# Substitutions in a minibinder against Burkholderia immunity protein 10

The target was immunity protein 10 of a Burkholderia polymorphic toxin system.

Target sequence: MDFRFFADVATYTVDDGIHVVGFADRDPPISYVILQRGVEDDEQDQALGHDTYYMEVCENGVAGYGGVESVSWRGEMLNIELAPDAAWAEGLGLVTIVVRATDGLEQVKQGLAAIFSGTPTRLRVD

Starting binder: MELTEEKILRLAKRLVIHIVFQFGLNPEEKEETVEIMAELFRQGKEQNEIKSIIKALWREIRR

Predicted structure:
Amino acid sequence: MDFRFFADVATYTVDDGIHVVGFADRDPPISYVILQRGVEDDEQDQALGHDTYYMEVCENGVAGYGGVESVSWRGEMLNIELAPDAAWAEGLGLVTIVVRATDGLEQVKQGLAAIFSGTPTRLRVD
Amino acid sequence: MELTEEKILRLAKRLVIHIVFQFGLNPEEKEETVEIMAELFRQGKEQNEIKSIIKALWREIRR
């Protein structure tokens, strides 16, 4: 099962010690992806499984910790592959974002690196 | 596992990000929402339920 949208909004912020990368079709968003990762993890985060990234796809869509197999950004095409056994994804296997936004993309790419740092996710950003 | 107040606040601050992004919350709205989320965590509600409750609240507010 695949989901695809055009992103005119792409942002990276660090908010209250949390890396946040967002892609949205517009502002306010209808179609979006949010990725977040704490800058630091403590012992309780590790015990709860919150010591990794969290991903949400659209309102009333799917969201959860971990489960991203690969992220590949080539040209305007950003493909996020979800692991087949990521239960929170409810059968969603691929999210394709056509990134039309042009401002701040280097920062967004840095944010993606921070989000997936130290995880098994295969990250390729051209 | 019993959540400390410090952890409850961290969870609320992580979760409010989705609301800020989706609804364009200003700093005061964000802070108020964090407090509501923290209370829901104290009640033992799960993260996805809290997110659903808070999204419903902001849909009504922004209506």

All structures and effects on binding were computed, not measured, and reflect how a structure prediction model judged the interface.

## The binder's N-terminal loop and first helix

Variant 1 combined L to I at position 3 with F to V at position 21. Binder L3 had grazed target Q44 and L48, while F21 lay against target G22, A24, P29, Y32 and I34. The pair greatly decreased predicted affinity. No reliable complex was modelled, so new contacts could not be assigned. Removing the broadly engaged ring was the likelier cause, although neither substitution was isolated.

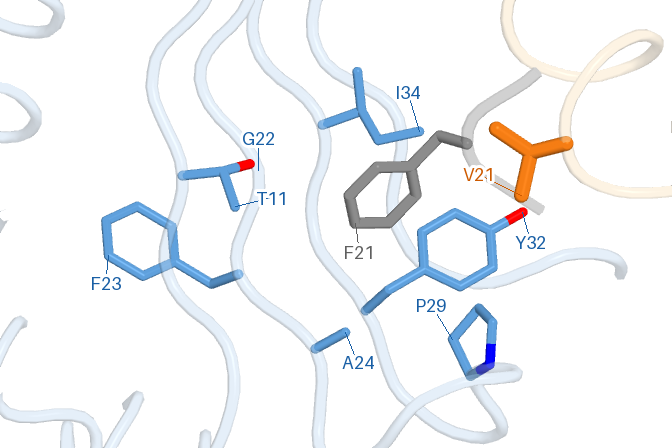
F to V at position 21 near target G22, A24, P29, Y32 and I34, with the old side chain gray, the new one orange and target residues blue. In every panel, a dashed line is a polar contact in that particular model; the text follows the consensus of the predictions, so the two can differ.

Variant 2 substituted K to Y at position 7, where the lysine had touched target Q44 and L48 and formed a salt bridge with D45. The prediction was better binding, and this became the best design so far. Y7 rested against the same target residues and hydrogen-bonded to D45 and H50. A rigid ring with a polar tip probably suited this partly greasy, partly acidic patch, outweighing the salt bridge and the contacts lost at binder R10, K13 and R14.

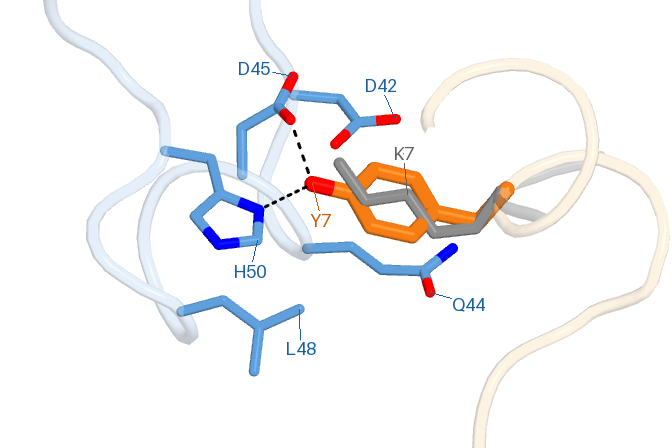
K to Y at position 7, with target Q44, D45, L48 and H50.

## The binder's first and third helices

Variant 3 carried R to N at position 10 and Q to F at position 47. Binder R10 had formed salt bridges with target D42 and D45, and Q47 had touched target Y54 and hydrogen-bonded to Y65. Together they pushed predicted binding sharply downward, leaving no dependable model of the complex. Asparagine lacks the reach and charge to pair with those aspartates, but the bulky phenylalanine could also have contributed.

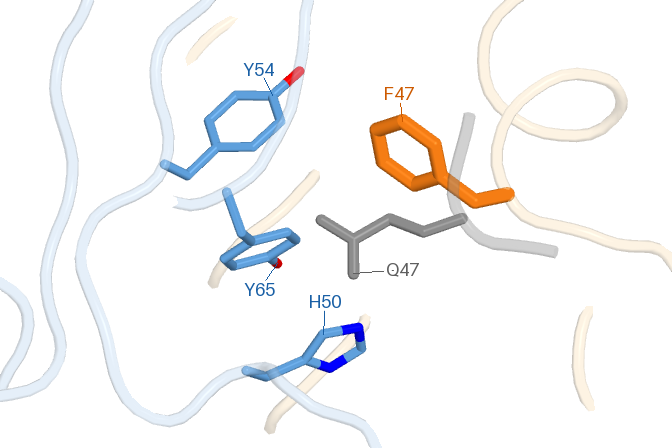
Q to F at position 47, with target H50, Y54 and Y65.

Variant 4 substituted S to G at position 52, which had no consistent contact with the target. The change did not appreciably alter predicted affinity and was not kept. Glycine made no steady contact either, and its tendency to loosen helices carried no evident cost.

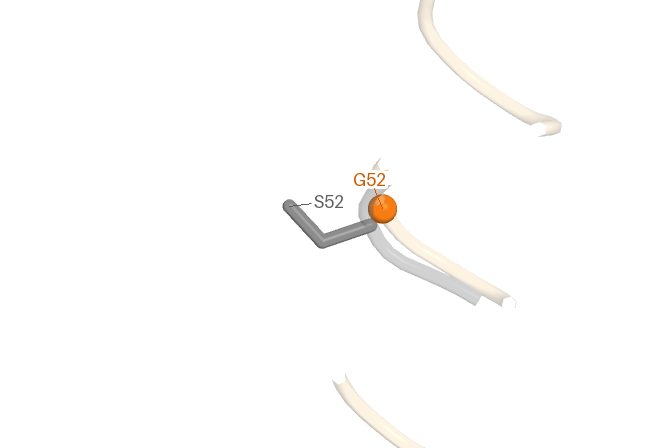
S to G at position 52, with no target residue close enough to be drawn.

Variant 5 paired Q to H at position 22 with K to Q at position 51. Binder Q22 had hydrogen-bonded to target Y32 and E59, while K51 had a hydrogen bond to target Y54 and a salt bridge with E56. Worse binding was predicted. H22 still touched Y32 but hydrogen-bonded only to E59, and Q51 retained only the bond to Y54. Binder N48 and K55 also lost hydrogen bonds to target Y54 and Y32, respectively. The thinner polar network may explain the decline.

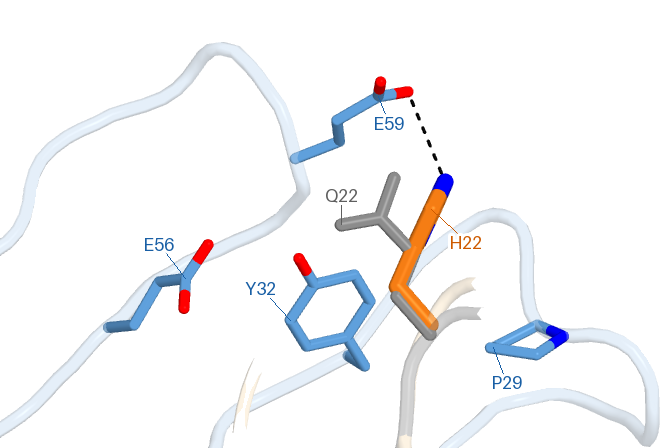
Q to H at position 22, with target Y32, E56 and E59.

Variant 6 introduced H to M at position 18 and R to D at position 59. Binder H18 had lain against target I34, Y54 and E56, hydrogen-bonding to Q36 and E56, and R59 had formed a salt bridge with target E59. These substitutions moved computed binding downward. M18 occupied the same site without the hydrogen bonds, and D59 placed a negative charge beside target E59. Either the lost bonds or the repulsion could have been responsible.

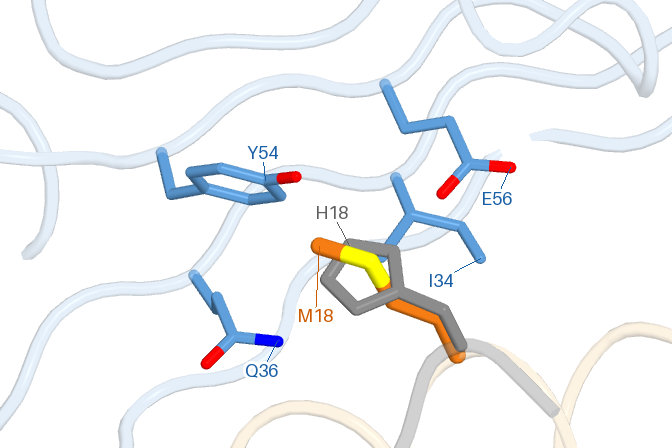
H to M at position 18, with target I34, Q36, Y54 and E56.

## The first helix against the target's strands

Variant 7 combined R to E at position 14 with F to L at position 21. Binder R14 had touched target I18, hydrogen-bonded through its backbone to Q36 and formed a salt bridge with D45. F21 had covered target G22, A24, Y32 and I34. The pair greatly reduced predicted affinity, and the binder could not be placed with confidence. A charge reversal near target D45 and a smaller side chain over the strands were both plausible causes.

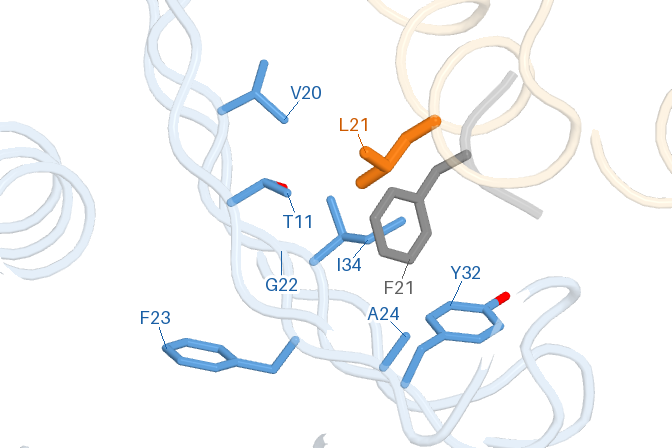
F to L at position 21, with target G22, A24, Y32 and I34.

Variant 8 substituted F to D at position 21 alone, replacing the ring that lay over target G22, A24, Y32 and I34. The predicted result was much worse binding, with no trustworthy bound arrangement. A short, charged side chain probably could neither cover this largely nonpolar surface nor shed its water cheaply.

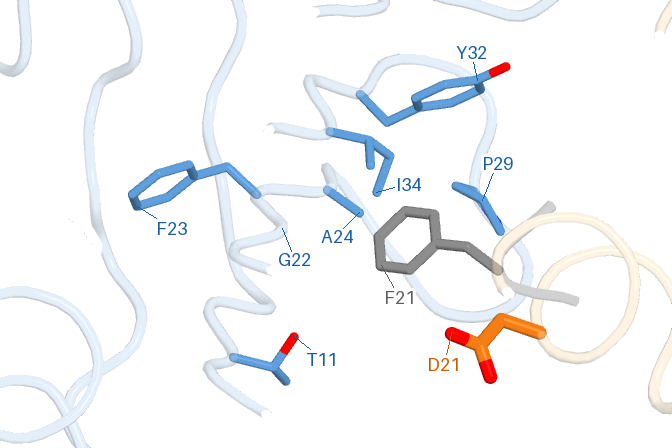
F to D at position 21, with target G22, A24, Y32 and I34.

## The third helix near target Y54 and E56

Variant 9 carried Q to P at position 47 and K to L at position 51. Binder Q47 had touched target Y54 and hydrogen-bonded to Y65, and K51 had bonded to target Y54 and paired with E56. The combination pushed predicted binding upward and became the best design so far.

P47 kept only the contact with Y54, and L51 merely brushed target Y54, E56 and A63. Elsewhere, binder L15 reached target Y54 and R10 regained a hydrogen bond to the backbone of target E40. Less polar surroundings may have suited Y54, but the contacts did not clearly explain the gain or show which substitution produced it.

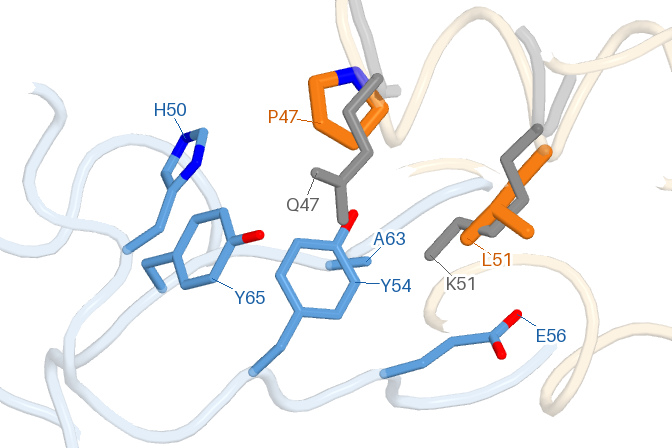
K to L at position 51 and Q to P at position 47, with target Y54, E56, A63 and Y65.

Variant 10 substituted K to R at position 55, where the lysine had hydrogen-bonded to target Y32 and formed a salt bridge with E56. The change decreased predicted affinity. R55 kept both interactions and also touched target E59, but binder Q22 lost its hold on target Y32, and binder L15 left target Y54. The larger guanidinium group may have displaced its neighbours despite preserving the charge.

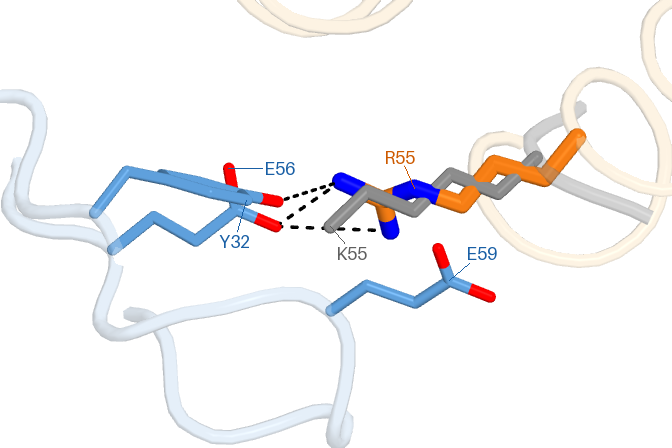
K to R at position 55, with target Y32, E56 and E59.

## The first helix and the adjoining second helix

Variant 11 paired H to F at position 18 with F to Y at position 21. Binder H18 had hydrogen-bonded to target Q36 and E56, and F21 had covered target G22, A24, P29, Y32 and I34. Much worse binding was expected. F18 filled the histidine's site without its hydrogen bonds, while Y21 kept the ring contacts and added a bond to the backbone of target F23. Leaving Q36 and E56 against a nonpolar ring was a plausible cost, though the added hydroxyl could not be excluded.

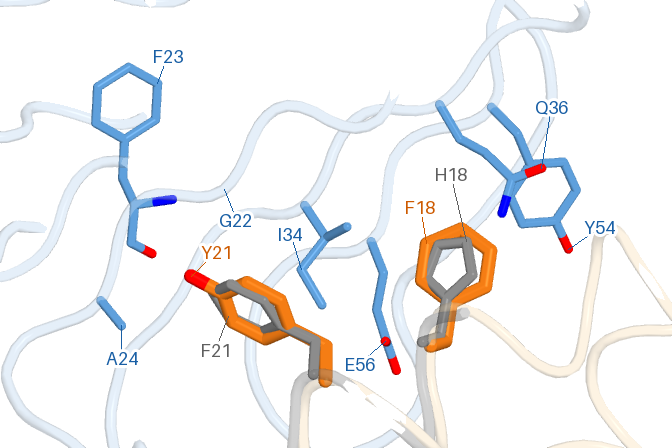
F to Y at position 21 and H to F at position 18, with target F23, I34, Q36, Y54 and E56.

Variant 12 substituted Y to V at position 7. The tyrosine had lain against target Q44, D45 and L48 and hydrogen-bonded to D45 and H50. The substitution drove computed binding steeply downward. V7 reached only Q44, and binder R10 lost its bond to the target E40 backbone. Binder L3 and L11 picked up target L48 and H50, respectively, but apparently could not replace the ring and its hydroxyl.

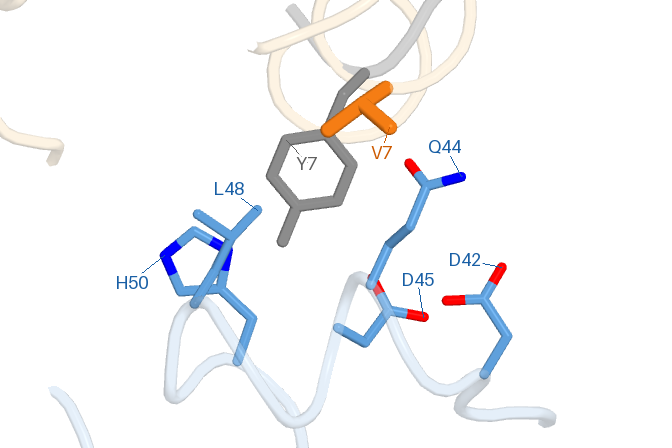
Y to V at position 7, with target Q44, D45, L48 and H50.

Variant 13 combined Y to V at position 7 with H to F at position 18, replacing the hydrogen-bonding partners of target D45 and H50 and of target Q36 and E56. Predicted affinity fell greatly, and no credible complex emerged. The valine alone had still allowed a modelled complex, suggesting that losing the histidine added to the damage.

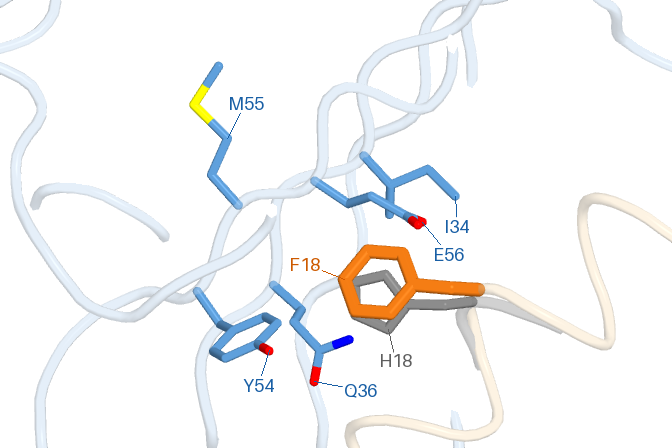
H to F at position 18, with target I34, Q36, Y54 and E56.

Variant 14 carried I to E at position 17 and F to L at position 21. Binder I17 had touched target I18 and V20, next to the strand surface covered by F21. The forecast was far worse binding, without a reliable placement of the binder. Glutamate would have brought charge to a nonpolar patch near target D15, plausibly compounding the loss of the ring.

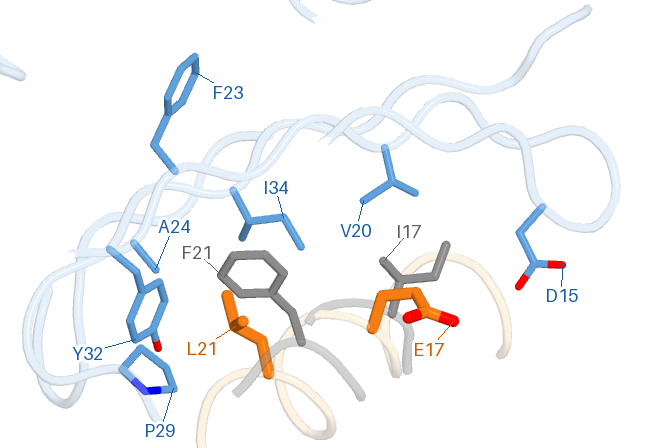
F to L at position 21 and I to E at position 17, with target D15, V20, Y32 and I34.

Variant 15 introduced Q to F at position 22 and K to R at position 30. Binder Q22 had hydrogen-bonded to target Y32, and K30 had formed a salt bridge with target D15. The pair sent predicted binding sharply downward. F22 touched target P29, Y32 and E59 without a hydrogen bond, R30 kept the salt bridge, and binder R10 lost its bond to the target E40 backbone. As with histidine at position 22, losing the bond to Y32 may have mattered, but neither replacement was tested alone.

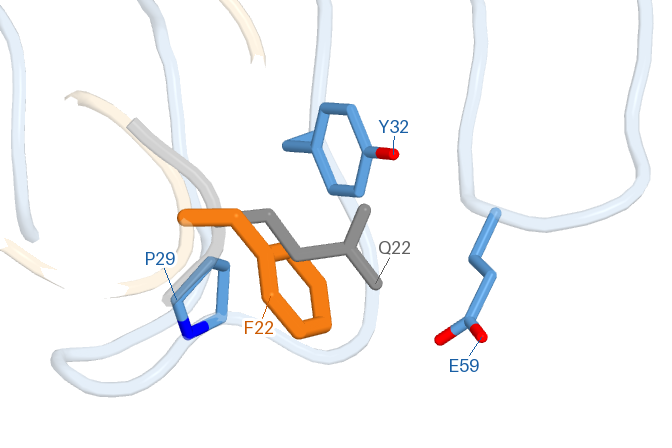
Q to F at position 22, with target P29, Y32 and E59.

Variant 16 substituted F to L at position 21 alone, where the ring had spanned target G22, A24, P29, Y32 and I34. The change decreased predicted affinity. L21 reached only I34, suggesting that this site needed a broad, flat side chain as well as a hydrophobic one. The decline was milder than in variant 14, which implicated the glutamate at position 17 in that larger loss.

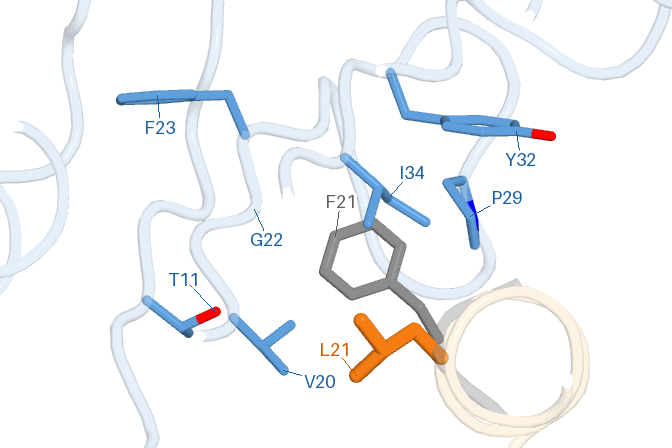
F to L at position 21, with target G22, P29, Y32 and I34.

## The first helix and peripheral positions

Variant 17 paired I to V at position 17 with S to G at position 52. Binder I17 had touched target I18 and V20, whereas S52 had no steady partner. Better binding was predicted, and this became the best design so far.

V17 contacted target D15, V20 and Q36, while G52 stayed clear of the target. Binder R14 gained a hydrogen bond to the target E40 backbone, H18 shifted its packing from target E56 to Q36, and F21 reached target F23. Since the glycine alone had been neutral in an earlier design, valine was the likelier contributor, perhaps letting the helix settle closer while remaining nonpolar.

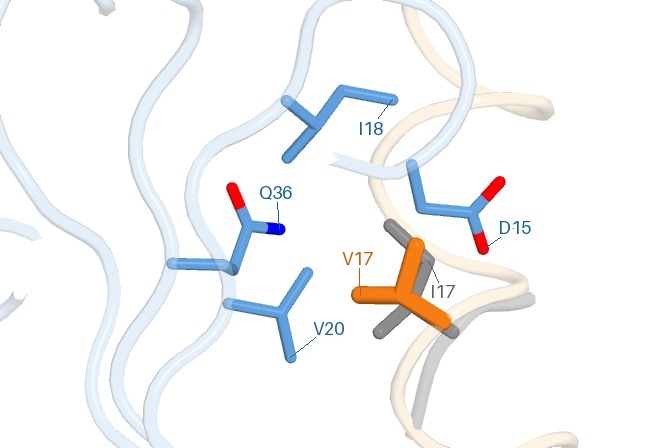
I to V at position 17, with target D15, I18, V20 and Q36.

Variant 18 carried M to P at position 1 and V to A at position 16. Binder M1 had touched target L48, and V16 had no consistent contact. The pair left predicted binding essentially unmoved and was not kept. Neither new residue steadily engaged the target, while binder V17 gained target I18 and F21 lost target Y32. The terminal methionine's contact therefore appeared dispensable.

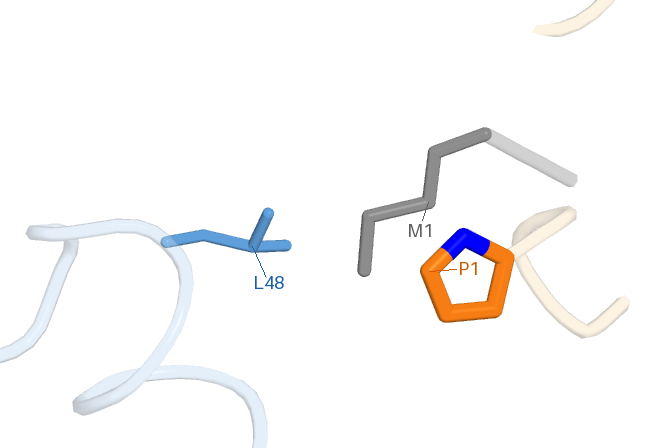
M to P at position 1, with target L48.

Variant 19 combined Y to Q at position 7 with V to I at position 17. Binder Y7 had engaged target Q44, D45, L48 and H50, and V17 had touched target D15, V20 and Q36. The pair greatly decreased predicted affinity. Q7 touched and hydrogen-bonded to Q44 only. I17 returned to target I18 and V20, and the packing of binder H18 against target Q36 and of F21 against target F23 disappeared. Given variant 12, losing the tyrosine probably accounted for much of the decline, though the reversion may have added to it.

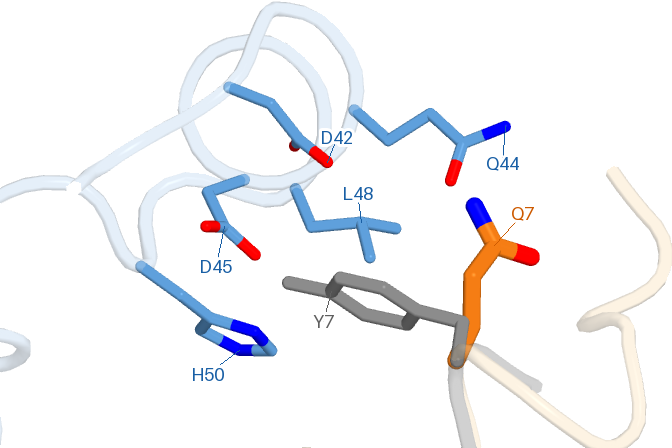
Y to Q at position 7, with target Q44, D45, L48 and H50.

## The whole interface

Variant 17 was the best design overall, with a confidently modelled interface and far better predicted binding than the start. It carried K to Y at position 7, I to V at position 17, Q to P at position 47, K to L at position 51 and S to G at position 52.

Final binder: MELTEEYILRLAKRLVVHIVFQFGLNPEEKEETVEIMAELFRQGKEPNEILGIIKALWREIRR

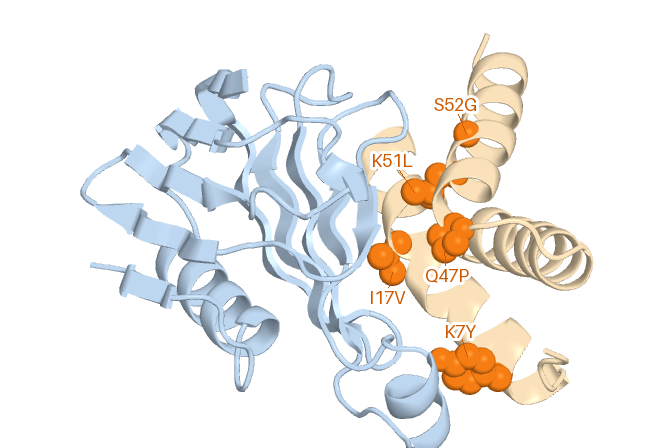
The final complex, with the target pale blue, the binder pale orange and side chains differing from the start as orange spheres.

The predictions favored an interface carried by the binder's first helix. The clearest preferences were tyrosine at position 7, covering target Q44 and L48 and hydrogen-bonding to D45 and H50, and phenylalanine at position 21, lying across the target's strands. Lysine at position 55 was preferred to arginine beside target Y32 and E56.

Evidence from paired substitutions was less direct. It favored a small hydrophobic residue at binder position 17 against target V20, histidine at 18 for target Q36 and E56, and glutamine at 22 for target Y32. It also supported arginines at binder positions 10 and 14 facing the acidic stretch around target D45, and proline at 47 together with leucine at 51 near target Y54. Binder positions 1, 16 and 52 tolerated the changes tried.

The predictions argued against smaller side chains at binder positions 7 and 21, and against an acidic residue at 21. Less directly, they disfavored acidic residues at 14, 17 and 59, and nonpolar replacements that removed the hydrogen bonds at 18 and 22.